Mutating a minibinder against a WbqC-like protein

A loop tryptophan, flanked in sequence by arginines and lysines, marked the binding site on the target, a WbqC-like family protein. A 76-residue minibinder was mutated against this site, each round starting from the running best. All structures and binding outcomes were computed, and none was tested by experiment.

Target sequence: MRGTILQPTYLPWIGYFEMINSSDVFIVFDHVQFERKSWQQRNKIKTANGIAYLTVPVQKAHRETKISEIKISYEGYNPFEKHWKTIELSYKKAPYFEKYKPYFEKIYSKKYVLLRDLNVDIIKLISDILGVKKKIIFSSEFNLKDGGMGKSEKVINLCKKAGIDHLYDAKGAEDFLDRALFQKEGIPIDFQEFLHPEYPQLWGKFAPYLSVIDLIFNRGDKSLDIIKSGIKNNK

Starting binder: MSDREFLEQEAREFIAEIEEDPDDYFEDADTDEEARERIRERLSDRLPYASSDDIAKFFRRIIQRMAEYGLRALQR

Modelled complex:
Amino acid sequence: MRGTILQPTYLPWIGYFEMINSSDVFIVFDHVQFERKSWQQRNKIKTANGIAYLTVPVQKAHRETKISEIKISYEGYNPFEKHWKTIELSYKKAPYFEKYKPYFEKIYSKKYVLLRDLNVDIIKLISDILGVKKKIIFSSEFNLKDGGMGKSEKVINLCKKAGIDHLYDAKGAEDFLDRALFQKEGIPIDFQEFLHPEYPQLWGKFAPYLSVIDLIFNRGDKSLDIIKSGIKNNK
Amino acid sequence: MSDREFLEQEAREFIAEIEEDPDDYFEDADTDEEARERIRERLSDRLPYASSDDIAKFFRRIIQRMAEYGLRALQR
């Protein structure tokens, strides 16, 4: 069973969904530490005024607090009204915005307590839109005692608990995951080889590595085919 | 914008964020080695599409830049 292990990030980029699509199971890596100003709480969209971050505010928490425990802050404003207005203004002229608008409005009208729950609901909605449906497992549900393990050992232990015998991971993880250790443990690992495809966007010159909503609002039903076109083939 | 130009821009943004609020990046580390490991991991997470060579290159740039600003956690 091929798995991908990904942190629950906010409005992820298109390569995130390529990894899910290319795997049999998606493990939400939510038992690891929350990192401020990471993709866990923010992402980029394209606006008339350039590239902008949408950042989900979080309540103050102890620095060792896990992603699964982070609470959204509503101090002063409802952040989702603000985010949704920004998305609407940025994408209302995109060809498929009206098609997907009601589904995103439903999410942005909820009052989420946990950041992880917001992120996962968005990831599920986007996966449904793309036609990418995979079994989802939360790493926090295993109650792993892995605090003293190195990064590769933590991931290998999670793979064994989840019944994964082949791991598909982000290219960036190749820097610190020990491929030889994965092979020794009977869990070969592949790293994503992805060349970001271009597609029509609003607001001028193409900008890669934005939130997947940029692709979905512009290309609709063709979005998954465009994502798959970014996979590098050896032959 | 080419993929190379985009990677360089993301690396510059990451460095600028560290310089602006170093506590977000270092307050959790008990040792300089732990601080460096966390920075390297965060860089890899920031650039999930970057090669190991690019990660190593940008990490060395981060360490050099932080040493120039006198951040103790990165000076070793």
């Amino acid at each position: 069973m091929r798995g991908t292990i990904l942190q629950p990030t906010y409005l992820p980029w298109i390569g995130y969904f390529e990894m899910i699509n290319s795997s049999d199971v998606f493990i939400v890596f939510d038992h690891v530490q929350f990192e401020r100003k990471s993709w866990q709480q923010r992402n980029k969209i394209k606006t008339a005024n350039g590239i902008a971050y949408l950042t989900v505010p979080v309540q103050k928490a102890h620095r060792e607090t896990k992603i699964s425990e982070i609470k959204i802050s509503y101090e002063g404003y409802n952040p989702f009204e603000k985010h949704w207005k920004t998305i609407e203004l940025s994408y209302k002229k995109a060809p498929y915005f009206e098609k997907y608008k009601p589904y995103f409005e439903k999410i942005y009208s909820k009052k989420y307590v946990l950041l992880r729950d917001l992120n996962v609901d968005i990831i599920k909605l986007i996966s449904d839109i793309l036609g990418v449906k995979k079994k989802i497992i939360f790493s926090s549900e295993f109650n792993l005692k892995d605090g003293g393990m190195g990064k590769s050992e933590k991931v290998i232990n999670l793979c064994k608990k989840a019944g994964i015998d082949h791991l598909y991971d982000a290219k960036g993880a190749e820097d610190f995951l020990d491929r030889a250790l994965f092979q020794k443990e009977g869990i070969p690992i592949d790293f994503q080889e992805f060349l970001h495809p271009e597609y029509p966007q609003l607001w001028g010159k193409f900008a890669p590595y934005l939130s997947v909503i940029d692709l979905i609002f512009n290309r609709g039903d063709k979005s998954l085919d465009i994502i798959k076109s970014g996979i590098k083939n050896n032959k | 914008m080419s993929d190379r130009e985009f990677l360089e821009q993301e690396a510059r943004e990451f460095i600028a964020e560290i310089e602006e609020d170093p506590d977000d990046y270092f307050e959790d580390a008990d040792t300089d080695e732990e601080a460096r490991e966390r920075i390297r991991e965060r860089l890899s997470d920031r650039l999930p599409y970057a090669s190991s060579d690019d990660i190593a290159k940008f990490f060395r740039r981060i360490i050099q830049r932080m040493a120039e600003y006198g951040l103790r956690a990165l000076q070793r």

At the outset, binder R46 lay against that tryptophan, target W39. Glutamates on the binder's first helix paired with target R42 and K44, while the loop after its second helix touched target W13 and Y209.

Round 1, E27D/D28Q/R46F, came out far behind in the prediction. Binder loop residues E27 and D28 had contacted target R63, while R46, on the second helix, had hydrogen-bonded to target W39 and Y53. The variant could not be placed reliably, and no single mutation could be blamed.

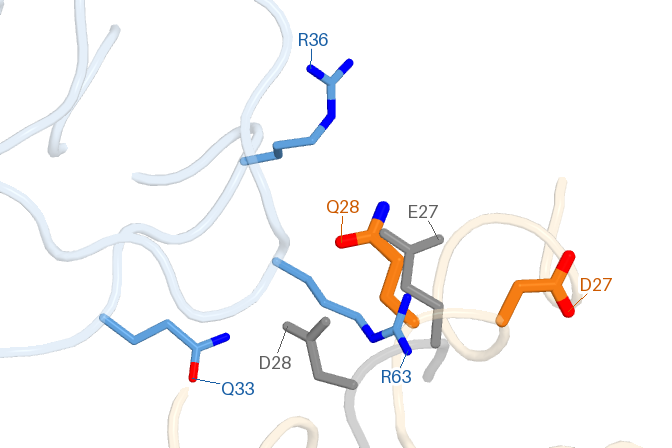
E27D/D28Q overlaid on the earlier pose near target Q33, R36 and R63, with old side chains gray, new ones orange and target residues blue. Each close-up shows one of several predicted models, with close polar atoms joined by dashes; a bond that most other predictions lack is treated as absent in the text.

In round 2, S44N lowered computed binding. This serine on the binder's second helix had hydrogen-bonded to the backbone of target G172 and rested against F176. The larger asparagine may have fitted poorly, although its position was uncertain.

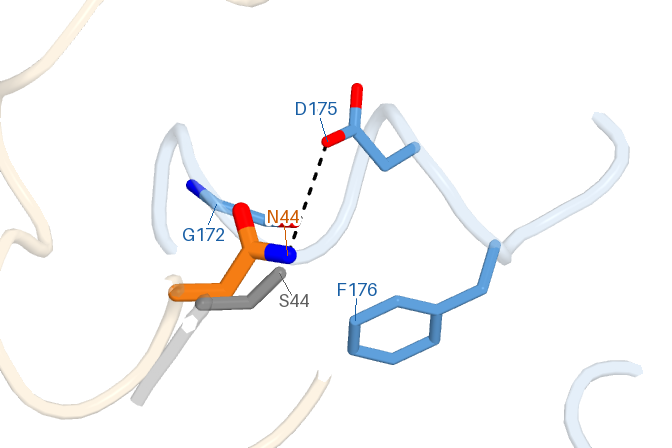
S44N beside target G172, D175 and F176.

Round 3 introduced Y49F, which was predicted to be very helpful and was carried forward. The binder's loop tyrosine had touched target W13 and Y209; phenylalanine retained only Y209. Elsewhere, binder M1 gained contacts with target F206 and P208, and binder D3 with Y209. Removing the hydroxyl perhaps spared a polar group from burial among aromatic rings.

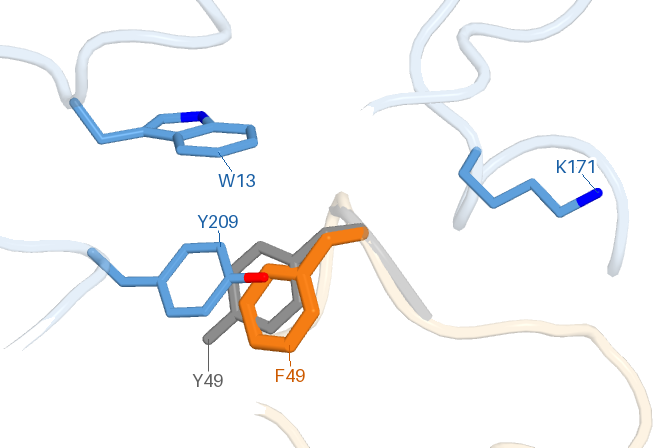
Y49F with target W13, K171 and Y209.

D24R/L47V, in round 4, was expected to give a much weaker binder. Binder loop residue D24 had formed a salt bridge with target R36, whereas arginine put two positive charges together. Either residue at binder position 47 only grazed target G172, making repulsion the likelier cause, though it was not isolated.

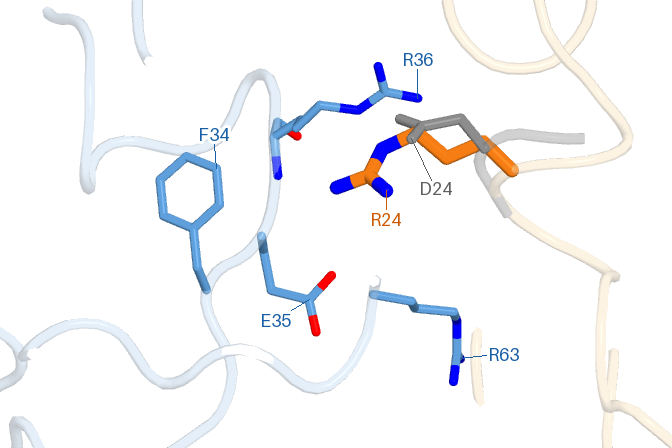
D24R with target F34, E35, R36 and R63.

With E41V/R42Q in round 5, computed binding fell sharply. On the second helix, binder R42 had paired with target E35 and hydrogen-bonded to the R36 backbone, while binder E41 had just reached target K151. Removing these charges may have cost attraction, but no dependable pose showed the new contacts.

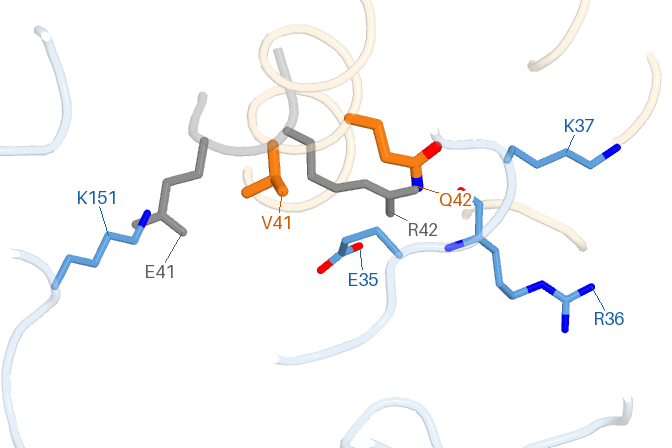
E41V/R42Q near target E35, R36, K37 and K151.

Round 6 tried I55Y, predicted to be very harmful. Isoleucine on the binder's third helix had rested against target G172 and D175. Tyrosine made no lasting contact, and binder R40 lost its salt bridge to D175, suggesting that the ring fitted poorly and disturbed its surroundings.

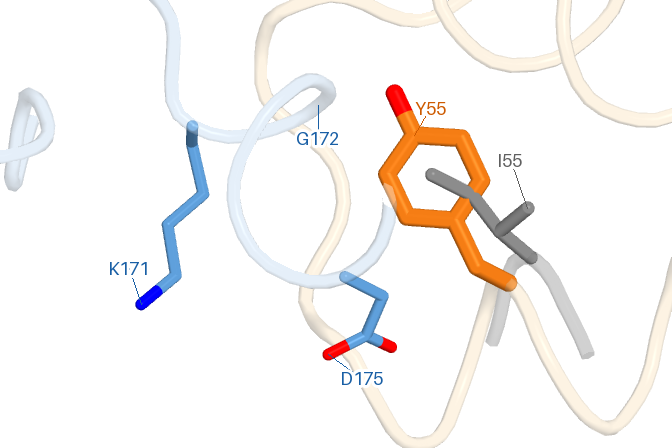
I55Y beside target K171, G172 and D175.

In round 7, E17P/P48S fell far behind in the prediction. Binder E17 had paired with target R42, and binder P48 had sat against target W13 while making backbone hydrogen bonds to K171 and G172. The new placement was uncertain. Adding proline could have distorted the first helix, and removing it could have loosened the loop.

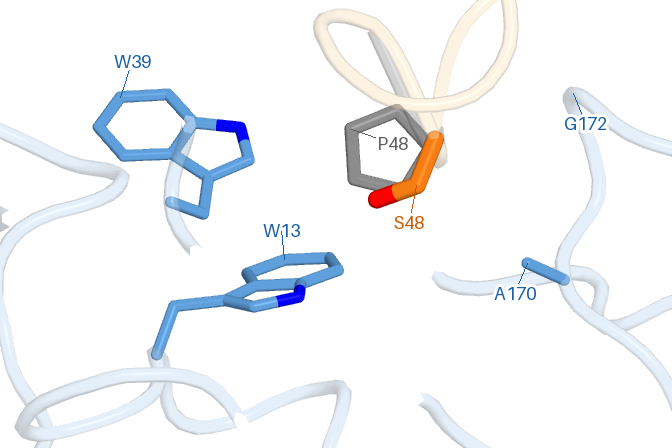
P48S with target W13, W39, A170 and G172.

Round 8 combined R46M/L47I, and computed binding dropped steeply. Methionine could not reproduce the side-chain hydrogen bond from binder R46 to target Y53, whereas binder L47 had little target contact to lose. This pointed tentatively to the arginine, since the variant had no reliable pose.

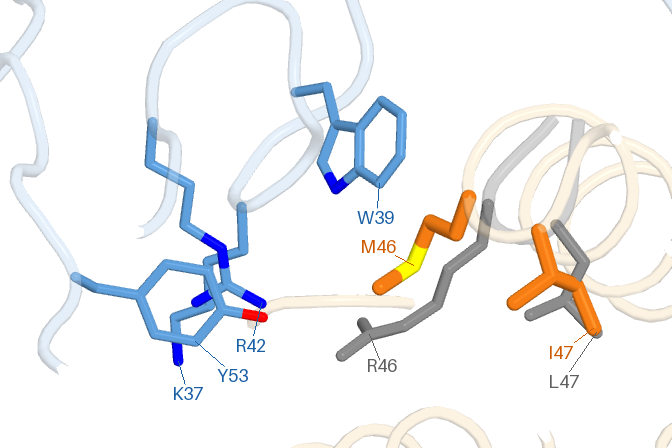
R46M/L47I near target K37, W39, R42 and Y53.

M1K/D21I/S44V, in round 9, was expected to bind far more weakly. The binder's terminal M1 had contacted target F206 and P208, its D21 had brushed target K37, and its S44 had lain against target F176. Valine, like asparagine, may have crowded position 44, but the modeled complex was too uncertain to tell.

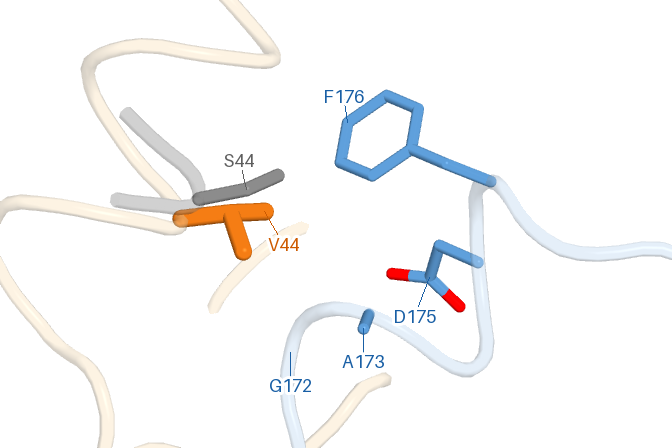
S44V with target G172, A173, D175 and F176.

Round 10 brought I55F, which was predicted to be strongly harmful. Phenylalanine only skimmed target D175, where isoleucine had fitted against both it and G172. Binder R40 again lost its salt bridge, and binder P48 left target W13. Ring bulk, rather than tyrosine's hydroxyl, thus seemed the shared problem.

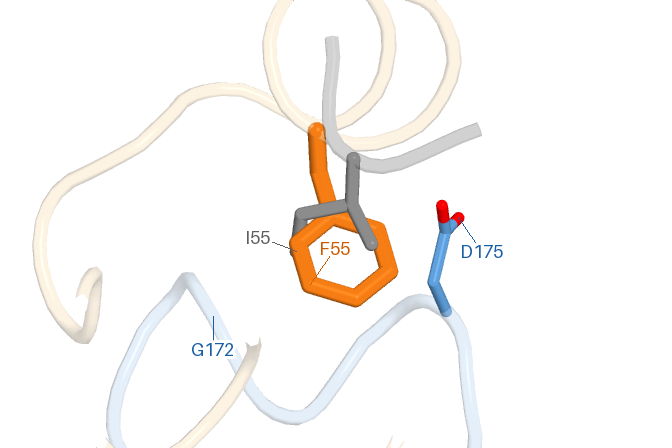
I55F beside target G172 and D175.

In round 11, D3P/F6Y/E27D came out ahead in the prediction and became the running best. Early in the binder's first helix, where proline is more easily tolerated, P3 stayed against target Y209 without aspartate's hydrogen bond. Binder Y6 kept Y209 and added target P208, binder D27 preserved the salt bridge to target R63, and binder F49 reached target W13. Broader ring packing may have helped, but the credit belonged to the set.

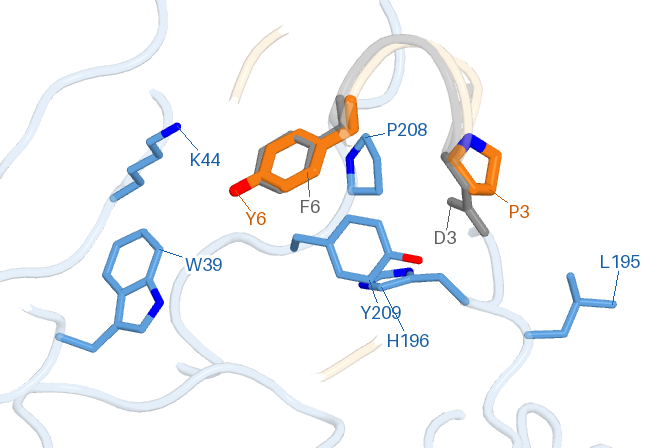
D3P/F6Y with target W39, K44, L195, H196, P208 and Y209.

E37I/R42F sent computed binding down sharply in round 12. Binder position 37 had no persistent target contact before or after. Binder F42 still lay against target E35, but lacked arginine's charge and its hydrogen bond to the R36 backbone, suggesting that packing alone was insufficient there.

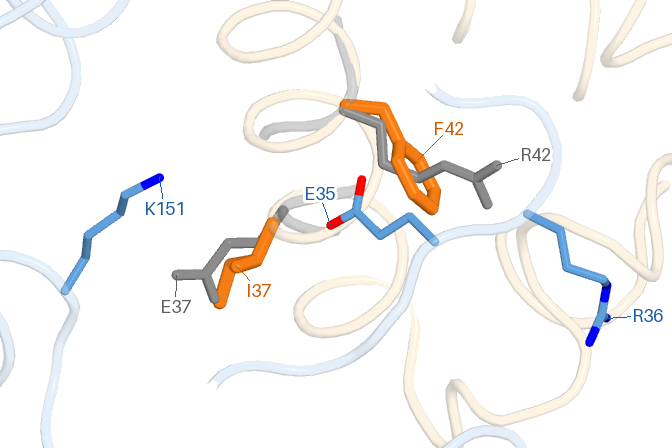
E37I/R42F near target E35, R36 and K151.

Round 13 tested R46M alone, and it came out far behind in the prediction. Methionine kept the backbone hydrogen bond to target W39 but lost the packing against it and the bond to Y53. Binder R40 and I55 also lost contact with target D175. Arginine's interactions apparently outweighed any repulsion from nearby target R42.

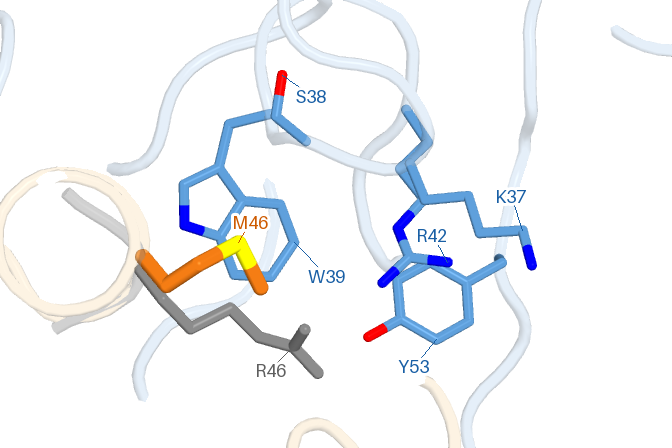
R46M with target K37, S38, W39, R42 and Y53.

Q9M/D21H, in round 14, was expected to give a stronger binder and was kept. On the binder's first helix, M9 lightly touched target K44, where glutamine had made no steady contact. Binder H21, like the aspartate before it, only brushed target K37. Binder D24 exchanged its salt bridge with target R63 for one with K37, and binder D45 gained a backbone hydrogen bond to target W39. The mutated residues' own contacts did not explain the gain.

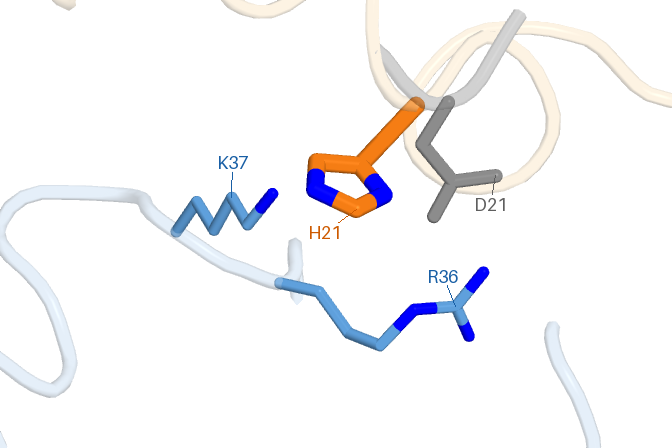
D21H beside target R36 and K37.

In round 15, E41H/D45Q left computed binding about level and was not retained. On the binder's second helix, H41 stayed against target K151 and F176 but lost the salt bridge to the lysine. Binder Q45 traded the backbone bond to target W39 for faint contacts with Q7, W39 and F176. The lost interactions were presumably minor or compensated.

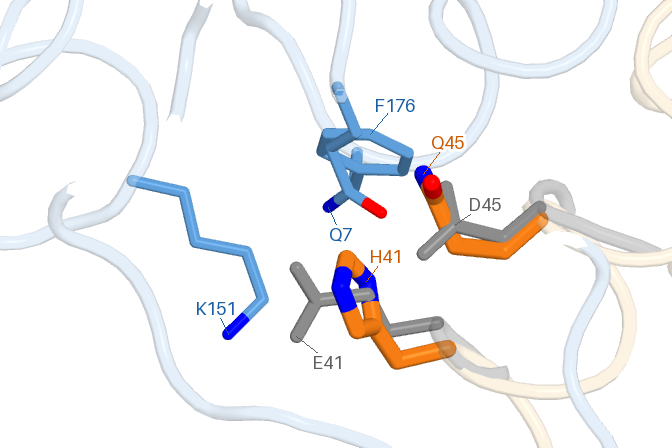
E41H/D45Q with target Q7, K151 and F176.

Round 16, P3A/E17S, was predicted to be very harmful. Binder A3 maintained contact with target Y209, but binder S17 lost the salt bridge to target R42 and merely grazed R36. Binder E13 also lost its pairing with target K44, and binder M1 and Y6 left target P208, suggesting that the first helix had shifted.

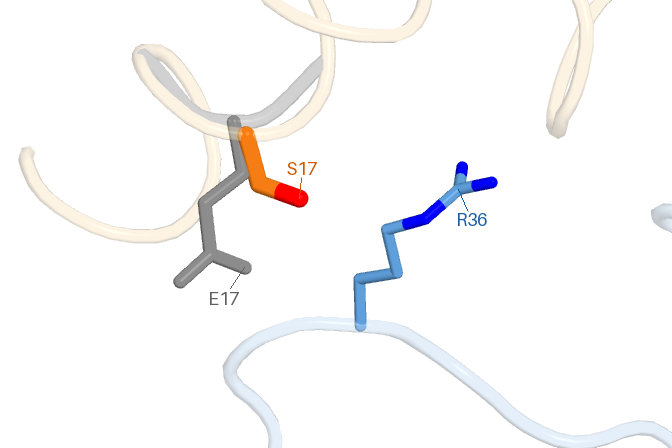
E17S near target R36, with the old binder overlaid on the new pose.

Round 17 made the single mutation E17D, and computed binding went down. Aspartate kept the charge but lost the salt bridge to target R42, only brushing K37. Being one methylene shorter, it probably lacked the reach, and glutamate was retained.

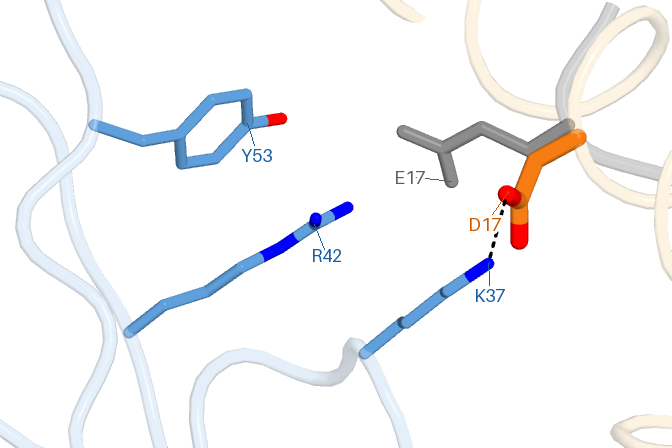
E17D with target K37, R42 and Y53.

The best design overall came from round 14. It carried D3P/F6Y/Q9M/D21H/E27D/Y49F, had a confidently modeled interface, and finished far ahead of the start in the prediction.

Final binder: MSPREYLEMEAREFIAEIEEHPDDYFDDADTDEEARERIRERLSDRLPFASSDDIAKFFRRIIQRMAEYGLRALQR

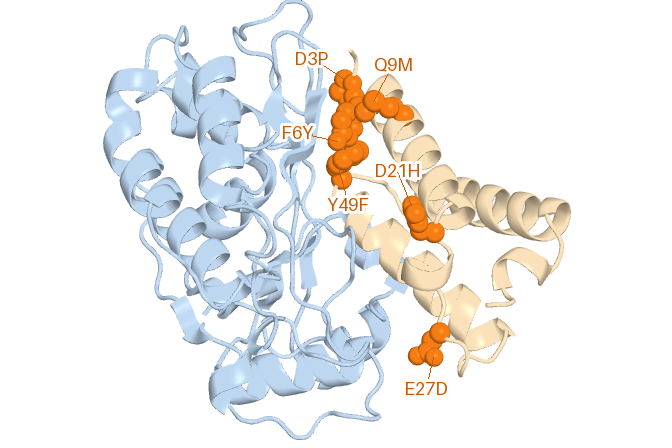
The final complex, with the target pale blue, the binder pale orange and side chains differing from the start as orange spheres.

The predictions favored a binder that met this target's aromatic residues with rings and its charged residues with partners of sufficient reach. Phenylalanine at binder position 49, beside P48 and facing target W13 and Y209, was the only individually isolated gain. Binder P3 and Y6, near target Y209, were favored as a set with D27, as was M9 with H21. Arginine at binder position 46 was preferred against target W39 and Y53, and glutamate at 17 opposite target R42. Combined mutations also suggested keeping an acid at binder position 24 for target R36, and arginine at 42 for target E35. Along target G172 to F176, the models preferred a small serine at binder position 44 and isoleucine at 55. They argued against enlarging either, shortening binder E17, replacing binder R46 with a nonpolar residue, or placing positive charge at position 24.